# Mutating a minibinder against a molybdenum cofactor carrier

The target is a molybdenum cofactor carrier from Planctomycetota.

Target sequence: MPNSASQTTDAFVPHWIISGGQTGVDRGALDAAIALDLPHGGWCPAGRIAEDGRIPDRYLLQEHASRHYPDRTEQNVIDTDATLILYRDKISGGTALTKRICKRESRPCLAADLASPKTAAQRIRTWLDKTRPTNLNVAGPRESNSPGIGEQTRQMLTHIFRGGGGDIQSSLF

Starting binder: MKTLAEIYFDEDGIINEKGFEEFKKKSKKENRQIMFSLWPPMKEYFKKKGFSKKEIKEKYIEFFEKLKKNQ

All structures and binding changes here are computed predictions, not laboratory measurements.

## Design 1

Q: Should the binder mutations F36Y+K53R+Y60Q+I61T be avoided?

A: Yes, predicted binding drops, and the starting binder remains the incumbent. Helix 3 gains a hydroxyl at 36, while helix 4 keeps a positive charge at 53 and trades an aromatic and an aliphatic side chain for polar ones. Neither binder is placed reliably on the target, so contacts cannot explain the drop.

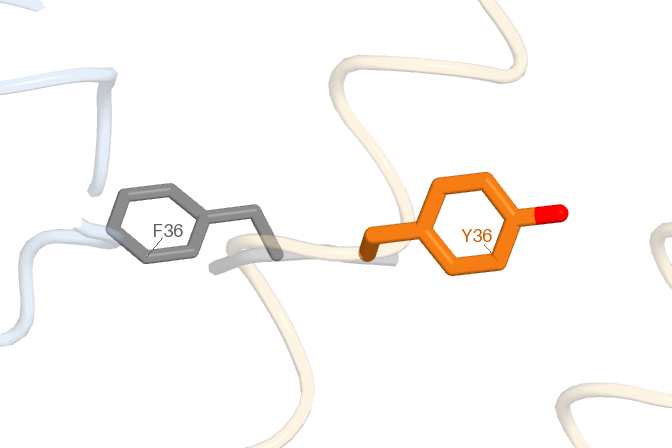
F36Y, with the old binder overlaid on the new pose, the old side chain gray and the new orange; target residues, otherwise blue, are too distant to draw. The close-ups each come from a single predicted structure, whose polar contacts are dashed; the text goes by what most predictions agree on, which may be fewer bonds.

## Design 2

Q: Is the M35Q+K43Y+I61Q variant predicted to bind the target more strongly?

A: No, it appears to bind more weakly. Glutamine replaces hydrophobic residues in helices 3 and 4, and position 43 loses its charge. Losing nonpolar surface may hurt, but there is no dependable binding geometry to confirm it.

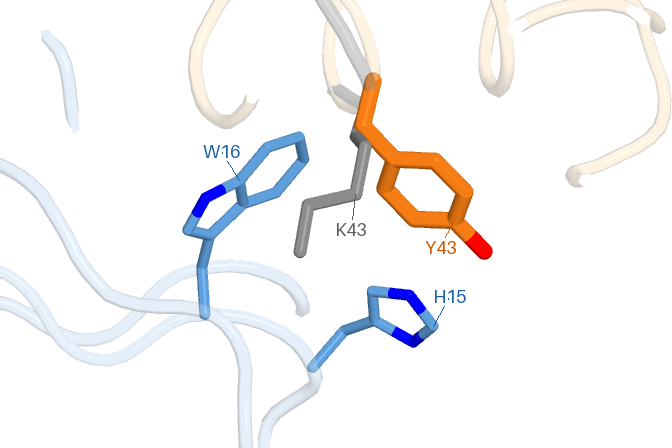
K43Y near target H15 and W16, with the old binder overlaid on the new pose.

## Design 3

Q: Does K43R+F64L compromise recognition of the target?

A: Yes, predicted recognition is compromised. Both mutations are fairly conservative: 43 in helix 3 stays positive, and 64 in helix 4 stays hydrophobic but loses its ring. With both placements uncertain, the cause is unclear.

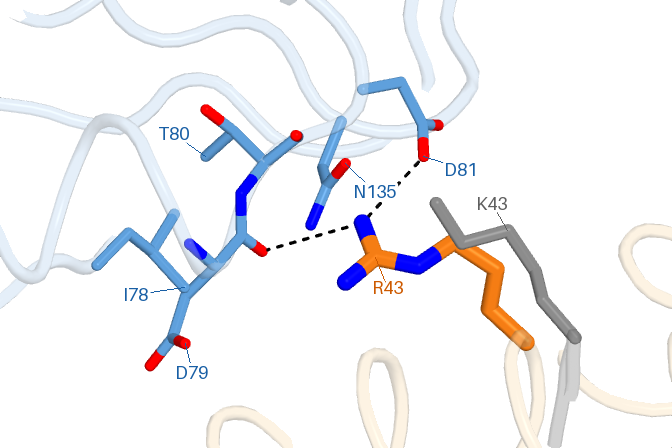
K43R near target I78, D79, T80, D81 and N135.

## Design 4

Q: Would you expect R32L+Q33M+F36G+S37A to help this binder engage the target?

A: No, it is expected to hinder engagement. Helix 3 loses three polar side chains and an aromatic ring. Glycine may also loosen the helix, though no trustworthy contacts support an explanation.

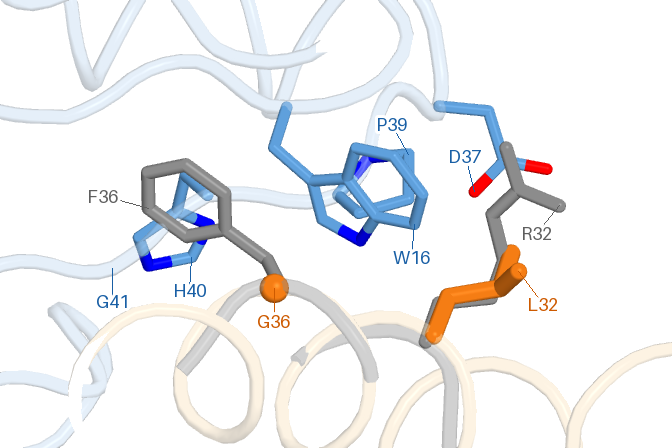
F36G and R32L near target W16, P39 and H40, with the old binder overlaid on the new pose.

## Design 5

Q: If we swap in K43N+K53I+F64L, does the binder hold onto the target any differently?

A: Yes, its predicted hold weakens. Two positive charges and the ring at 64 disappear, and the placement stays unresolved. As in design 3, positions 43 and 64 change together, so their effects cannot be separated.

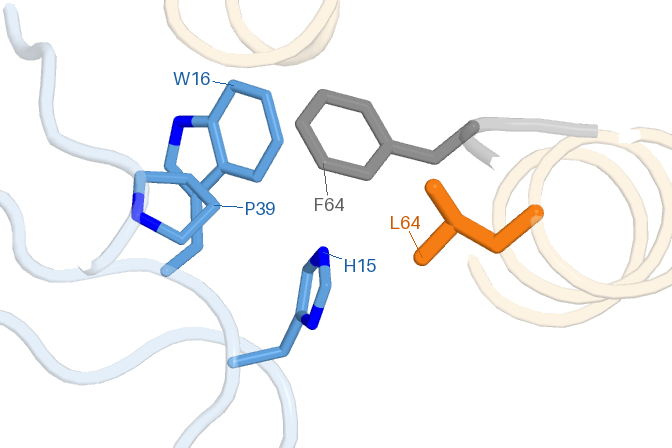
F64L near target H15, W16 and P39.

## Design 6

Q: Evaluate K57W+F64K: better binder, worse binder, or equivalent?

A: A worse binder, by prediction. Helix 4 effectively exchanges the positions of a positive charge and an aromatic side chain. Neither arrangement gives contacts reliable enough to interpret.

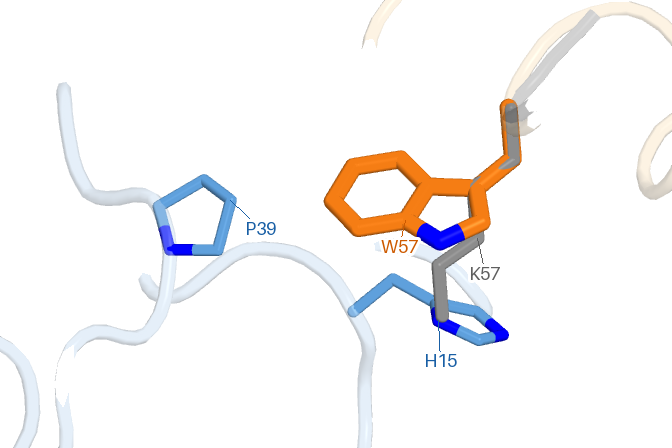
K57W near target H15 and P39, with the old binder overlaid on the new pose.

## Design 7

Q: Should K29N+R32Y+Q33T be avoided?

A: Not necessarily; it is predicted to be about neutral. Helix 3 sheds two positive charges and gains a ring without settling into a clear position on the target. The starting binder is still the incumbent.

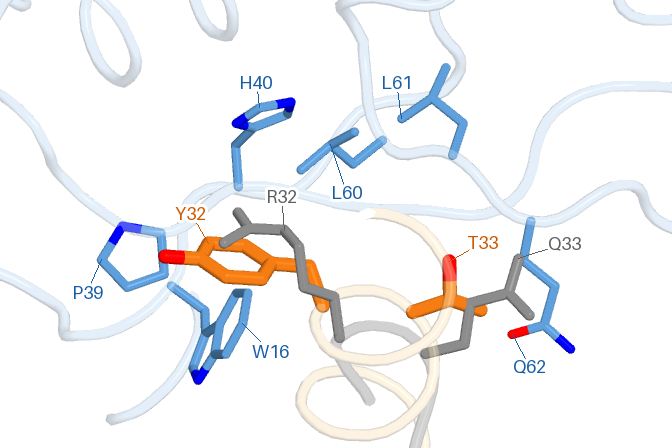
R32Y and Q33T near target W16, P39, H40, L60, L61 and Q62.

## Design 8

Q: Is the F36Y+P40Y variant predicted to bind the target more strongly?

A: No, computed binding is weaker. Two tyrosines now sit a turn apart on helix 3, adding bulk and removing proline's backbone constraint. The docking remains too uncertain to say which change matters.

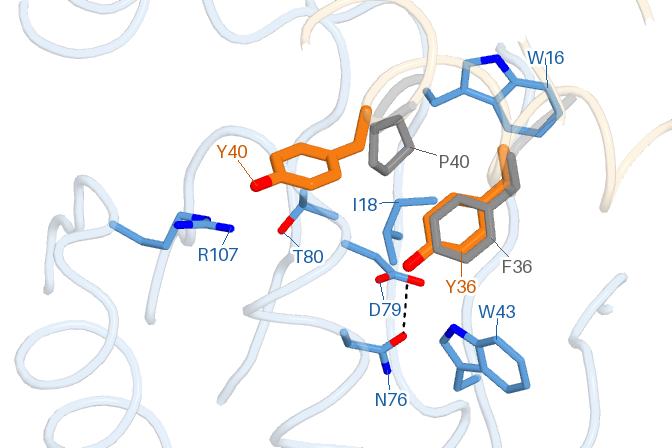
F36Y and P40Y near target W16, I18, W43, N76 and D79.

## Design 9

Q: Does K57E+F64Y compromise recognition of the target?

A: No, predicted recognition improves, and this becomes the incumbent. The previously unplaced binder now has a well-defined position. On helix 4, E57 hydrogen-bonds to and rests against target T134, while Y64 lies against target H15, W16 and P39.

Glutamate can accept a hydrogen bond from threonine, which lysine's charged tip cannot, and tyrosine offers a ring with a polar edge to a patch of cyclic side chains. Either mutation, or both, could account for the gain.

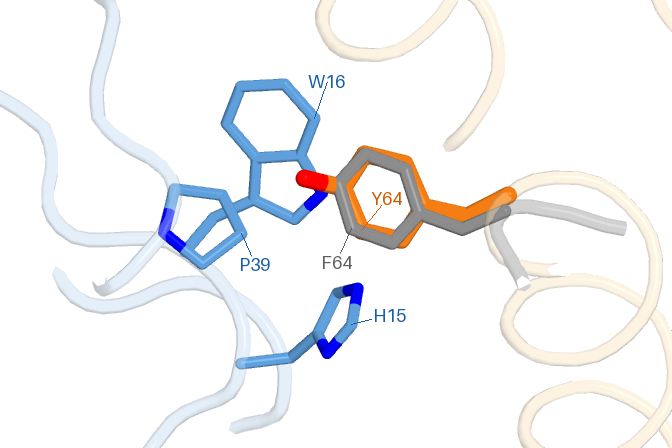
F64Y near target H15, W16 and P39.

## Design 10

Q: Would you expect R32I+W39L+E57P to help this binder engage the target?

A: No, the prediction is that it hinders engagement. In the incumbent, R32 leans on target W16 and L60. W39, also in helix 3, hydrogen-bonds to target D81 and fits against D81, T134 and N135. The variant has no reliable placement. Leucine lacks tryptophan's hydrogen-bond donor, and proline removes the E57 carboxylate that meets target T134 and may distort helix 4, all plausible costs.

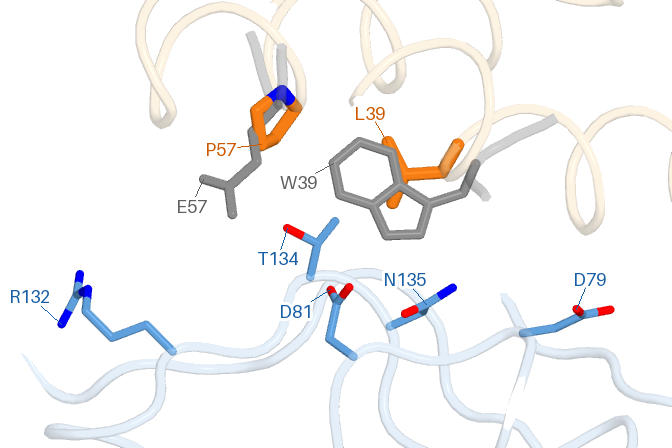
W39L and E57P near target D79, D81, R132, T134 and N135.

## Design 11

Q: If we swap in R32K+W39F+I61E, does the binder hold onto the target any differently?

A: Yes, its modelled hold is far weaker, and its position becomes uncertain. Phenylalanine keeps a ring at 39 but cannot hydrogen-bond to target D81. Lysine lacks arginine's flat end for meeting target W16 and L60, and glutamate puts a charge where binder I61 touches target H15. Any of these could contribute.

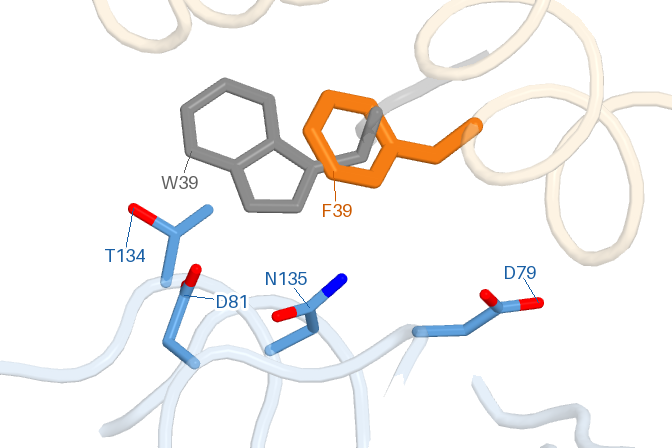
W39F near target D79, D81, T134 and N135.

## Design 12

Q: Evaluate G19A+R32W+Q33I: better binder, worse binder, or equivalent?

A: A better binder, by prediction, and all three mutations join the incumbent. W32 retains arginine's contacts with target W16 and L60, reaches P39 and hydrogen-bonds to the backbone of H40. I33 sits against target Q62, as the glutamine does, while position 19 in helix 2 makes no consistent target contact either way. A broad indole on this largely nonpolar patch is a likely benefit, although R32W is not tested alone.

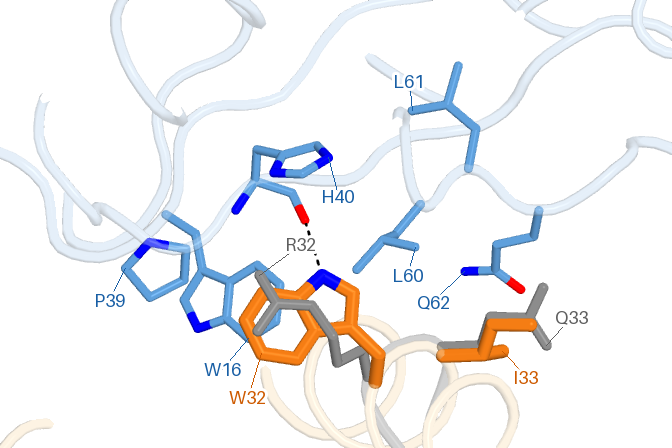
R32W and Q33I near target W16, P39, H40, L60, L61 and Q62.

## Design 13

Q: Should I33E+S37I+E57D+Y60W be avoided?

A: Yes, predicted binding drops sharply, leaving no clear binding mode. In the incumbent, I33 touches target Q62 and S37 hydrogen-bonds to it. Binder Y60 nestles against target H15, W16 and T134, with a hydrogen bond to W16. The mutations alter both partners of Q62, enlarge the ring at 60 and shorten the acid at 57, which may then fall short of target T134. Their separate costs are unknown.

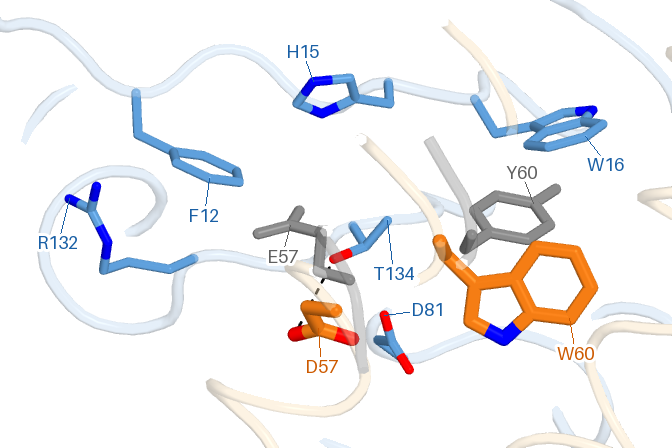
Y60W and E57D near target F12, H15, W16, D81, R132 and T134.

## Design 14

Q: Is the S37K+K43Y+E57Y+Y64F variant predicted to bind the target more strongly?

A: No, it is predicted to bind far more weakly, and it cannot be placed with confidence. It replaces K43, which forms a salt bridge with target D81, along with S37 and E57, which hydrogen-bond to target Q62 and T134. Position 64 loses its hydroxyl beside target H15 and P39. Disturbing so many polar interactions together probably underlies the decline.

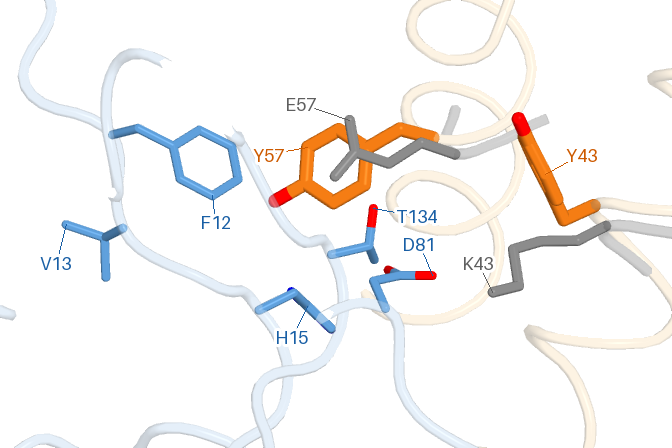
E57Y and K43Y near target F12, V13, H15, D81 and T134.

## Design 15

Q: Does P40A+Y60H compromise recognition of the target?

A: Yes, computed recognition is severely compromised, with no dependable placement. The incumbent's P40 rests on target D79, and alanine may change both that fit and the local shape of helix 3. Histidine is shorter than tyrosine and may not span target H15, W16 and T134. Either mutation could be responsible.

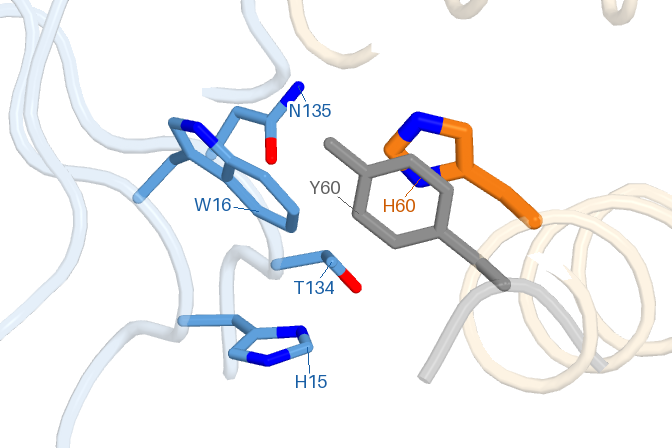
Y60H near target H15, W16, T134 and N135.

## Design 16

Q: Would you expect I33L+F36I+K53I+I61F to help this binder engage the target?

A: No, it is expected to hinder engagement greatly. The incumbent's F36 sits among target W16, I18, G42 and W43, a hydrophobic patch that isoleucine may cover poorly. K53I removes the amine that hydrogen-bonds to the backbone of target R132, and the other mutations reshape side chains facing target Q62 and H15. The new contacts are unresolved, so the causes remain tentative.

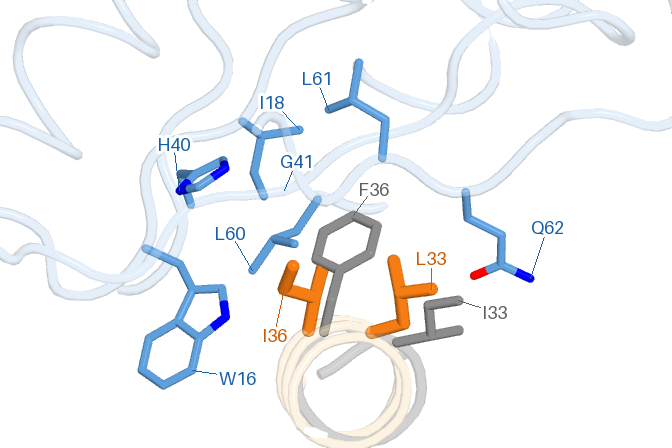
F36I and I33L near target W16, I18, H40, L60, L61 and Q62.

## Design 17

Q: If we swap in S37L+K53Y+Y60R+N70S, does the binder hold onto the target any differently?

A: Yes, it is predicted to hold on far better, and it becomes the incumbent. L37 trades serine's hydrogen bond to target Q62 for nonpolar contact with target W43. Y53 exchanges lysine's bond to the target R132 backbone for hydrogen bonds to target D81 and T134, including the T134 backbone. R60 gives up tyrosine's contacts with target H15, W16 and T134 and hydrogen-bonds to N135. Position 70 has no lasting target contact before or after.

Elsewhere, binder K28 and K29 now touch target L60 and binder I33 reaches target L61, while W32 loses its bond to the target H40 backbone. Broader packing and a reorganized polar network plausibly outweigh the losses, but no single mutation can take the credit.

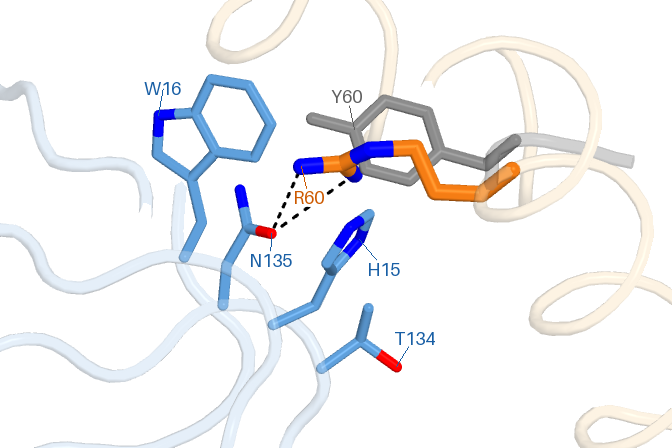
Y60R near target H15, W16, T134 and N135.

## What this target wants

Design 17 is the best overall, with a confidently modelled interface and far better predicted binding than the start. It carries G19A+R32W+Q33I+S37L+K53Y+K57E+Y60R+F64Y+N70S.

Final binder: MKTLAEIYFDEDGIINEKAFEEFKKKSKKENWIIMFLLWPPMKEYFKKKGFSYKEIEEKRIEFYEKLKKSQ

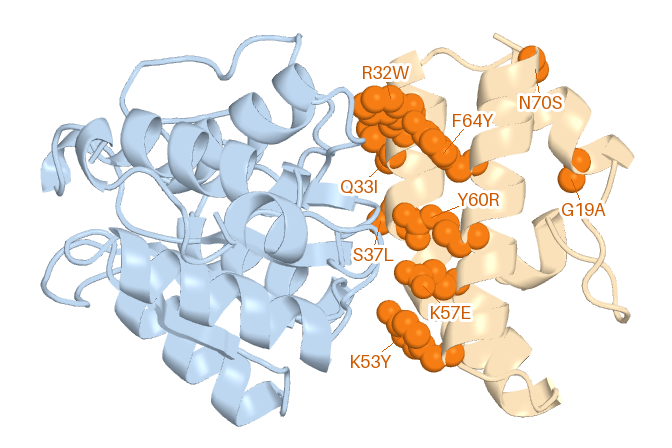
The final complex, with the target pale blue, the binder pale orange and side chains that differ from the start as orange spheres.

The predictions favor aromatic and aliphatic side chains over the target's nonpolar patches. On binder helix 3, W32 covers target W16, P39, H40 and L60, M35 also meets W16, I33 lies on L61 and Q62, and F36 and L37 share W43. From helix 4, I61 touches target H15, and Y64 covers H15, W16 and P39.

Around target D81, T134 and N135, they favor polar groups with sufficient reach: donors at binder W39 and Y53, a positive K43 opposite D81, an acceptor at E57 and a long donor at R60. Binder K29 lies near the like charge of target R48, a possible liability.

The predictions argue against replacing binder F36, W39, P40, K43 or I61, shortening E57, or removing the ring at 64. Every such design fares worse, though always alongside other mutations. Positions 37, 53 and 60 show why that caveat matters: each changes in several losing designs and also in the largest gain, so the particular side chain and its companions should be judged together.